# Mutating a minibinder against a SpoIIAA-like protein

The target was a SpoIIAA-like protein from Jannaschia rubra. Its site comprised helices, strands and loops, with both hydrophobic and charged side chains. The starting binder was a 69-residue minibinder with three helices.

Target sequence: MYEKLDAPENVWAIRLSGDLDRADIDAIYADLDGLLKSQRSIGAVVDFEGFNDASRDAVAADIRHELGLLGNLMQFRRLAVLTDKTWLGYIFERLDPIVPTLDIRIFPFGSAPEAIDWAADI

Starting binder: SPLEELADFMDERLRKLEEIVGPDDPDAKKTRELNEEFRRSVEAGTPPPPEVRAAAPIHGLFGEAILPQ

This is the structural model for those sequences.
């Protein structure tokens, strides 16, 4: 399941917990789509602390939603990911110099308020 | 390398999509095209095209779902 976190109007902030199914993925992206229609530029925050797994149908749905977002790329200014997988930080650091309008940062678990504040400063 | 690990992860996500929708599905074909362009850029040591670069962070949203269970 997912939880929408308290955040400024220009920030899409969610926490993932337990196992995600297709319906969870569809709801997550419906919330994001709503924000993208109302805001010229957004910050995004995804907190993985409680996350366990996603079904194959959820992964397939996620990929299809991601493809649909390619037309909205310029609306994303900051992406904060709360994770303990430090290799993601290394990868995003290498991508960041290539896409100067999008900043990506990894935050440790428990830092959601800091991540939201950072993502809002756009 | 970390970039090769990301490319492998993107291909595993593609395999899961293809198992459900088939390899000829338009979304599966588009995902394959993006993954192939990303891997070519990794092998050449060059920046990937903008569309491919932007797709990589989005793919990472659920990267933890596939990595160690």
């Amino acid at each position: 399941m997912y939880e929408k976190l308290d955040a400024p109007e220009n920030v899409w902030a969610i926490r993932l917990s337990g196992d995600l199914d297709r319906a969870d993925i569809d709801a997550i992206y419906a919330d994001l789509d709503g924000l993208l229609k109302s805001q010229r530029s957004i910050g995004a925050v995804v907190d993985f602390e409680g996350f366990n797994d996603a079904s194959r149908d959820a992964v397939a749905a996620d990929i299809r939603h991601e493809l649909g977002l390619l037309g909205n790329l310029m609306q994303f200014r900051r992406l904060a990911v709360l994770t303990d997988k430090t290799w993601l930080g290394y990868i995003f650091e290498r991508l960041d110099p290539i896409v100067p309008t999008l900043d990506i940062r990894i935050f440790p678990f428990g830092s959601a308020p800091e991540a939201i504040d950072w993502a809002a400063d756009i | 390398s970390p970039l090769e690990e990301l490319a492998d992860f993107m291909d595993e996500r593609l395999r899961k999509l293809e198992e459900i929708v088939g390899p000829d599905d338009p979304d599966a074909k588009k995902t394959r095209e993006l993954n192939e362009e990303f891997r070519r850029s990794v092998e050449a040591g060059t920046p990937p095209p903008p569309e491919v670069r932007a797709a990589a962070p989005i793919h990472g949203l659920f990267g933890e779902a596939i990595l160690p269970q």

All structures and binding outcomes described here were computed, and none was measured. Each round mutated the current lead, the best binder so far, and was judged against it.

## Round 1: R13S + P47F

With R13S + P47F, the binder was predicted to lose binding, and no reliable complex emerged. In the binder's first helix, R13 had formed salt bridges with target D62 and E66 and rested against I63. Serine is too short and uncharged to replace it, although the loop mutation P47F, near target I98, may also have contributed.

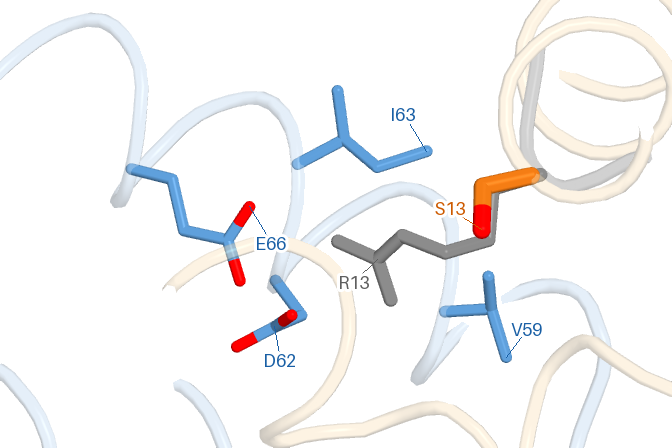
R13S overlaid on the earlier pose near target V59, D62, I63 and E66, with the old side chain gray, the new one orange and target residues blue. These views use one predicted model apiece and draw its polar contacts as dashes; the text counts only contacts that most of the models share.

## Round 2: D27Y + R53M

Once D27Y + R53M was introduced, the binder became weaker in the prediction and could not be placed with confidence. Binder D27, in the second helix, had paired with target R64, while R53, in the third, had hydrogen-bonded to the backbone of target I98. Tyrosine lacks the charge, and methionine the donor, for these interactions.

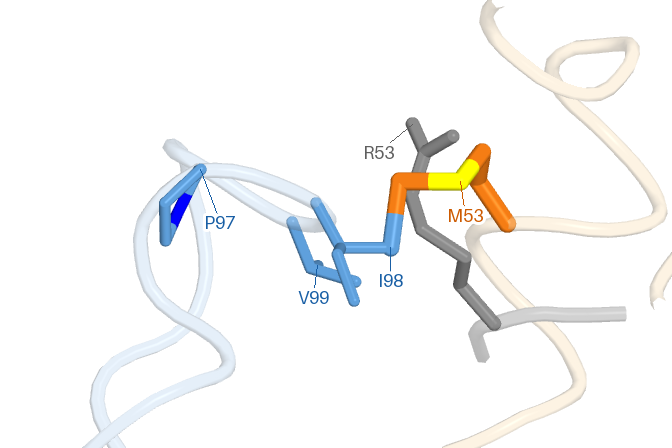
R53M beside target P97, I98 and V99.

## Round 3: R13E + D25N

The mutations R13E + D25N brought a predicted decline, again with an uncertain pose. Glutamate would face the acidic target D62 and E66, and asparagine in the binder's loop could not keep the salt bridge to target R64. Either might explain the result.

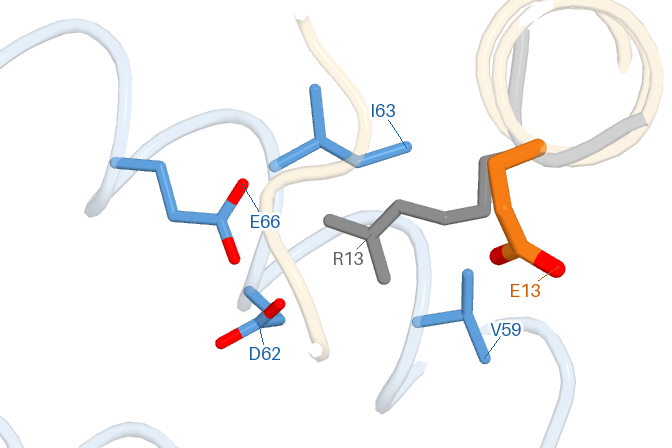
R13E overlaid on the earlier pose near target V59, D62, I63 and E66.

## Round 4: L6M + L61M + E64R

L6M + L61M + E64R was roughly neutral for predicted binding. The methionines preserved the leucines' contacts, with target I91 from position 6 and V46 from position 61. Binder E64, in the third helix, had touched target F48, F51 and K85 and hydrogen-bonded to T83, but lay near the like-charged D84. Arginine exchanged all this for contact with target L88, perhaps an even trade.

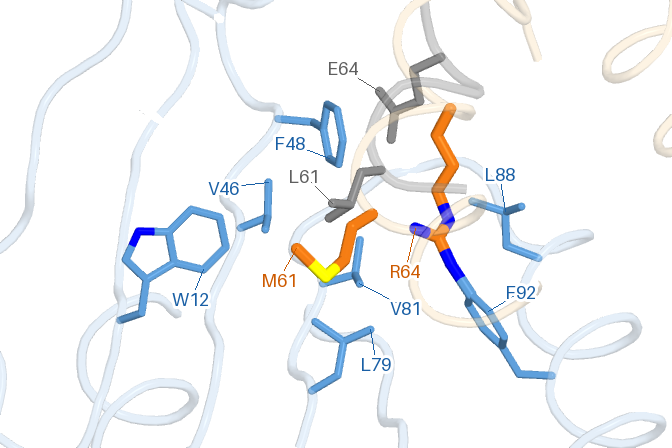
E64R and L61M among target V46, F48, V81, L88 and F92.

## Round 5: R13L + E64I

Relative to the current lead, R13L + E64I seemed to disfavor complex formation, and the model found no dependable pose. Leucine could not maintain the salt bridges to target D62 and E66, nor isoleucine the hydrogen bond to T83. Since round 4 had tolerated losing that bond, position 13 was the likelier cause.

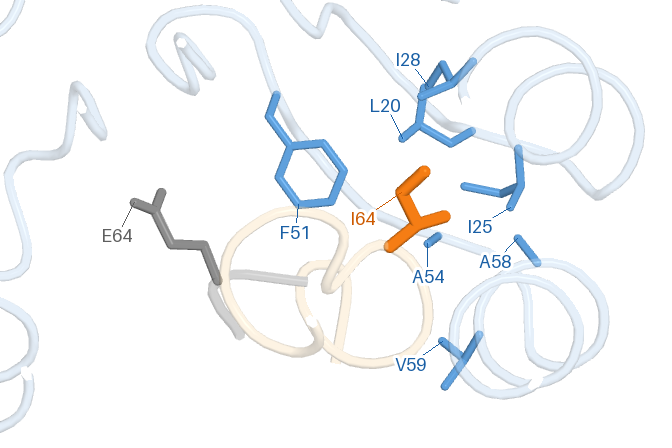
E64I overlaid on the earlier pose near target I25, F51, A54 and V59.

## Round 6: E64L + L67E

With E64L + L67E, predicted affinity stayed about level. The new leucine only grazed target F48, F51 and L88. In the binder's tail, E67 gave up contact with target W87, which binder P68 picked up. The glutamate at position 64 again appeared dispensable.

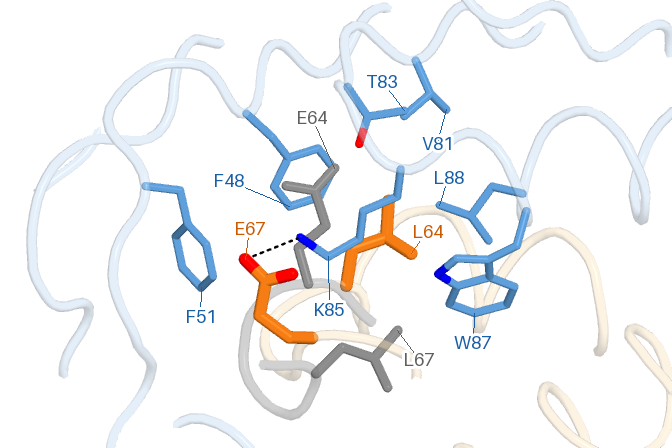
E64L and L67E near target F48, F51, K85, W87 and L88.

## Round 7: R13Q + A54R

On taking R13Q + A54R, the binder lost predicted binding and had no trustworthy pose. Glutamine is polar but cannot form salt bridges with target D62 and E66. Meanwhile, a large charged residue replaced the alanine resting against target L73, so the causes could not be separated.

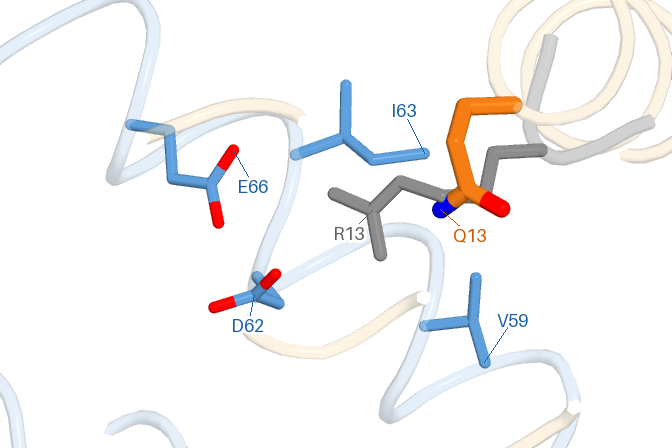
R13Q beside target V59, D62, I63 and E66.

## Round 8: A55W + E64A

Once A55W + E64A was introduced, the model indicated a tighter binder, which became the current lead. In the third helix, A55 had scarcely reached target L70, whereas tryptophan spread across target E66, L67 and L70. Alanine at position 64 touched target W87 and removed the acid near D84. Added burial and reduced repulsion plausibly outweighed contacts lost with target V46, F51 and I104, though neither mutation was tested alone.

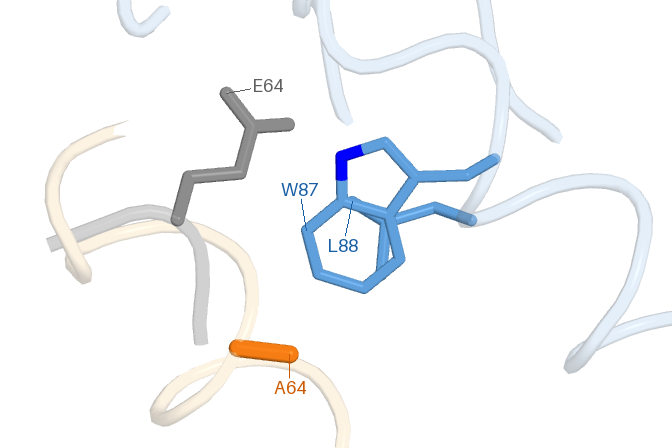
E64A near target W87 and L88, with the old binder overlaid on the new pose.

## Round 9: R13E + E51R

The mutations R13E + E51R led to a decline in computed binding. Binder E13 lost the salt bridges to target D62 and E66 and only brushed V59 and I63, consistent with repulsion from the acidic patch. Binder R51 also retained little of the glutamate's contact with target L70.

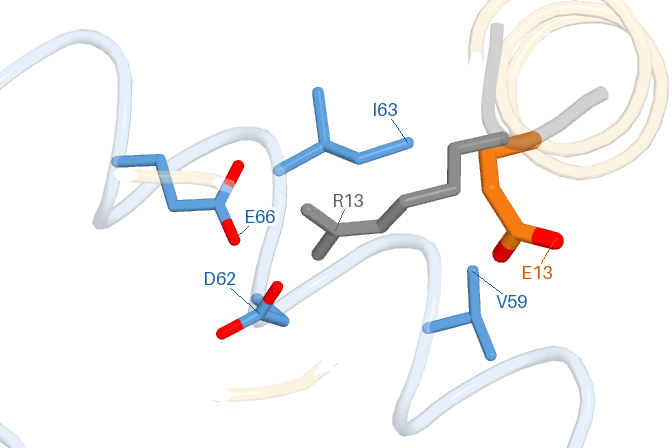
R13E beside target V59, D62, I63 and E66.

## Round 10: L6F + F38N

L6F + F38N was a predicted loss for binding. Phenylalanine at position 6 kept target I91 but lost L95, and binder P2 and L3 also shed contacts, suggesting that the ring displaced the start of the first helix. In the second helix, N38 swapped a marginal contact with target I98 for one with R94.

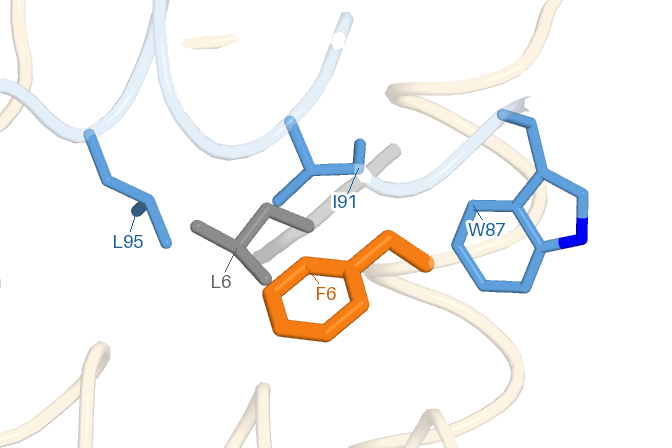
L6F beside target W87, I91 and L95.

## Round 11: L17F + I58F

Relative to the current lead, L17F + I58F was predicted to favor complex formation, and both mutations were retained. In the first helix, F17 kept target A60 and I63 and added R64. In the third, F58 kept target L73 and reached F76 and L102 in place of E66. The larger rings probably filled hydrophobic space better, offsetting the lost salt bridge between binder E19 and target R56.

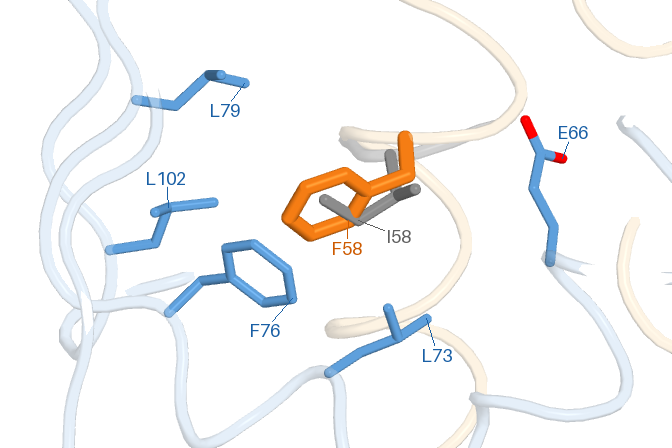
I58F among target E66, L73, F76, L79 and L102.

## Round 12: R13Y + E19S + R53E

With R13Y + E19S + R53E, predicted affinity increased, and this variant became the current lead. Tyrosine surrendered the salt bridges but lay against target V59 and I63 and hydrogen-bonded to D62, suiting a surface both hydrophobic and acidic. Binder S19 made a backbone hydrogen bond with target R56, which E19 had hardly touched. Binder E53 replaced the arginine's faint contacts with packing against target V99 and a hydrogen bond to T101. Any of these may have contributed.

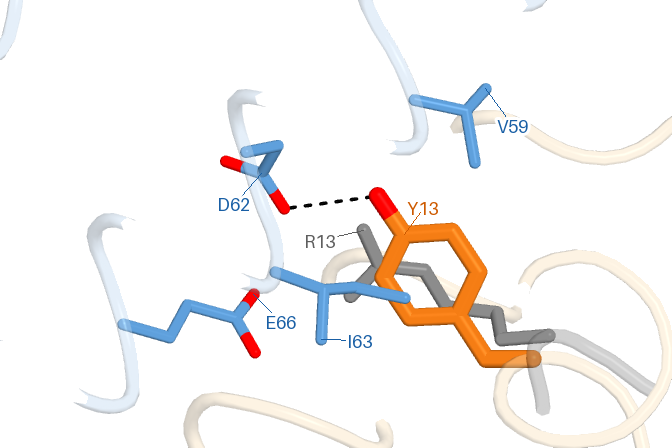
R13Y beside target V59, D62, I63 and E66.

## Round 13: E5R + P57V

When the binder took on E5R + P57V, the predicted result was a loss of binding. Position 5 still touched target I91, while V57, in the third helix, kept target L102 and traded V99 for I104. Binder L6 lost target F92 but regained I91. These exchanges did not clearly explain the decline.

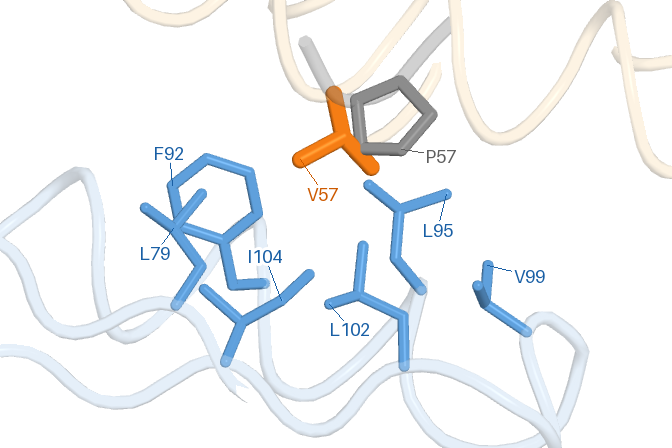
P57V near target L95, V99, L102 and I104.

## Round 14: V21T + F38M

Once V21T + F38M was introduced, computed binding weakened. Binder V21 had only skimmed target A60 and R64, and threonine skimmed R64 alone. Methionine, like phenylalanine, touched target I98. The contacts offered little explanation, although poorer packing within the binder was possible.

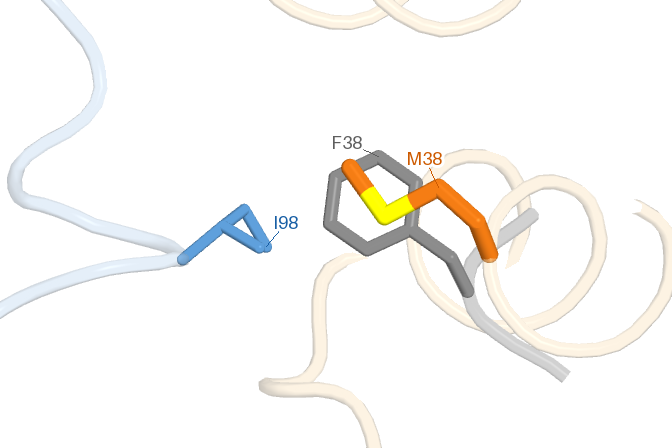
F38M beside target I98.

## Round 15: L3A + L61F

The mutations L3A + L61F produced essentially no change in predicted binding, and the current lead was kept. Binder F61 added target F48 to the leucine's contacts with L79, V81 and F92, while A3 kept target I98 but lost L95. The gain and loss may have cancelled.

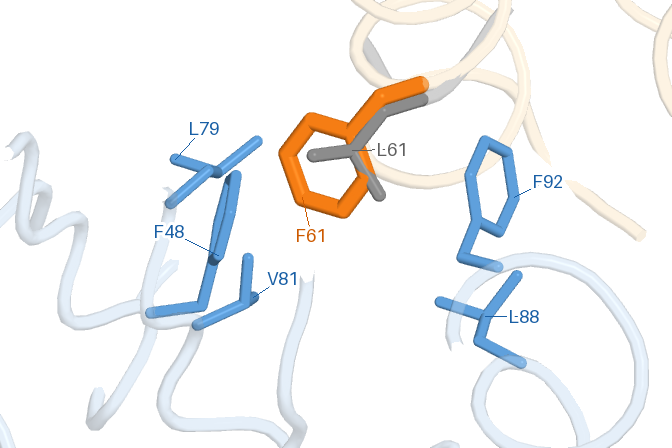
L61F among target F48, L79, V81, L88 and F92.

## Round 16: E5F + Y13F + I66M

E5F + Y13F + I66M was a large predicted loss for binding. Binder F13 still covered target V59 and I63 but lacked the hydroxyl that had bonded to D62. Binder F5 added target W87, and M66 kept target F51. The missing hydrogen bond was a plausible cause, but contacts along the first helix also rearranged.

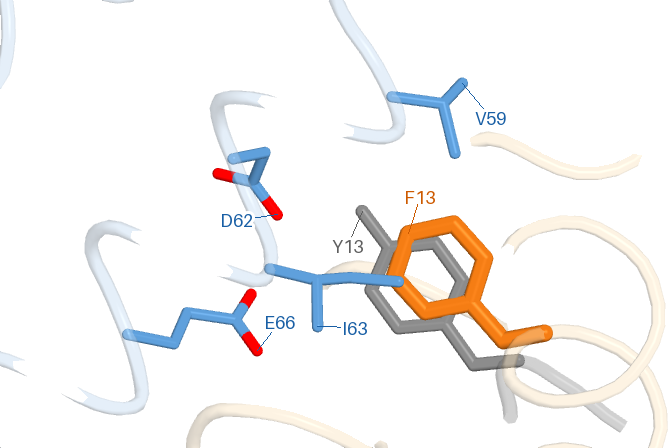
Y13F beside target V59, D62, I63 and E66.

## Round 17: Y13V + E51N + I66L

Relative to the current lead, Y13V + E51N + I66L was predicted to disfavor complex formation strongly. Binder V13 retained only target I63, losing V59 and the bond to D62. Binder N51 lost target L70, while L66 kept target F51 and added D62. Loss of the tyrosine again fitted the outcome, although both this round and round 16 also altered position 66.

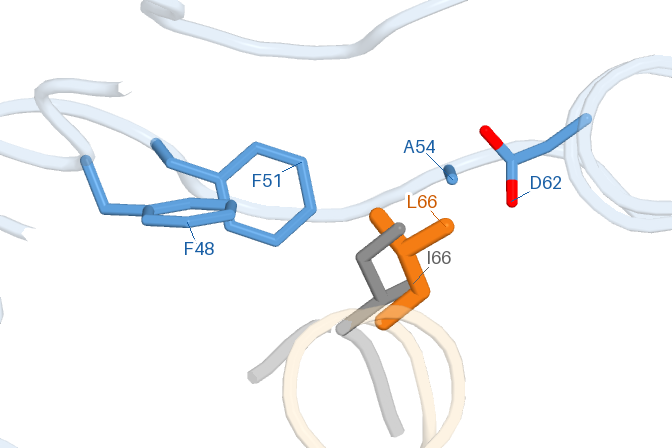
I66L near target F48, F51, A54 and D62.

## What the target wants from a binder

The best design came from round 12 and carried R13Y + L17F + E19S + R53E + A55W + I58F + E64A. Its predicted binding was far better than that of the starting binder, and its interface was modelled with confidence.

Final binder: SPLEELADFMDEYLRKFESIVGPDDPDAKKTRELNEEFRRSVEAGTPPPPEVEAWAPFHGLFGAAILPQ

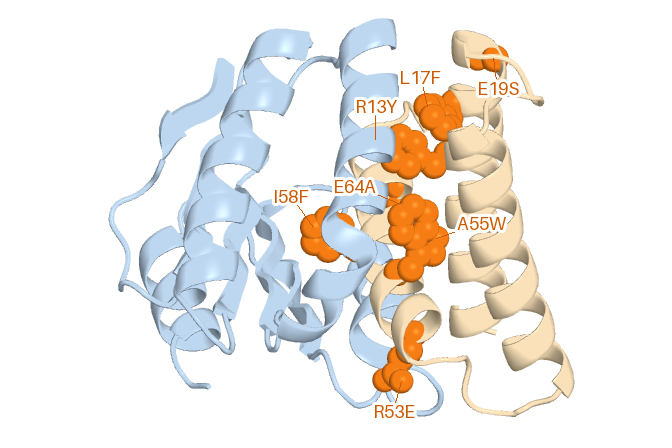
The final complex, with the target pale blue, the binder pale orange and side chains that differ from the start shown as orange spheres.

The predictions favored aromatic side chains at binder positions 17, 55 and 58, covering the target surface around I63, L70 and F76, respectively. Binder L6 and L61 supplied hydrophobic packing around target F92, and position 61 also accommodated methionine or phenylalanine.

Position 13 appeared to need a long side chain able to donate a hydrogen bond to target D62. Tyrosine and arginine met that description, and every variant with another residue there fared worse, always alongside other mutations. The favored design also kept binder D25 and D27 paired with target R64, H59 bonded to target E66, and E53 bonded to target T101. Position 64 was permissive, with alanine carried forward.

Since mutations came in groups, the cautions remain inferences. The predictions argued against acidic, short or purely hydrophobic residues at position 13, against removing the acids facing target R64, and against phenylalanine at position 6 combined with loss of the ring at position 38.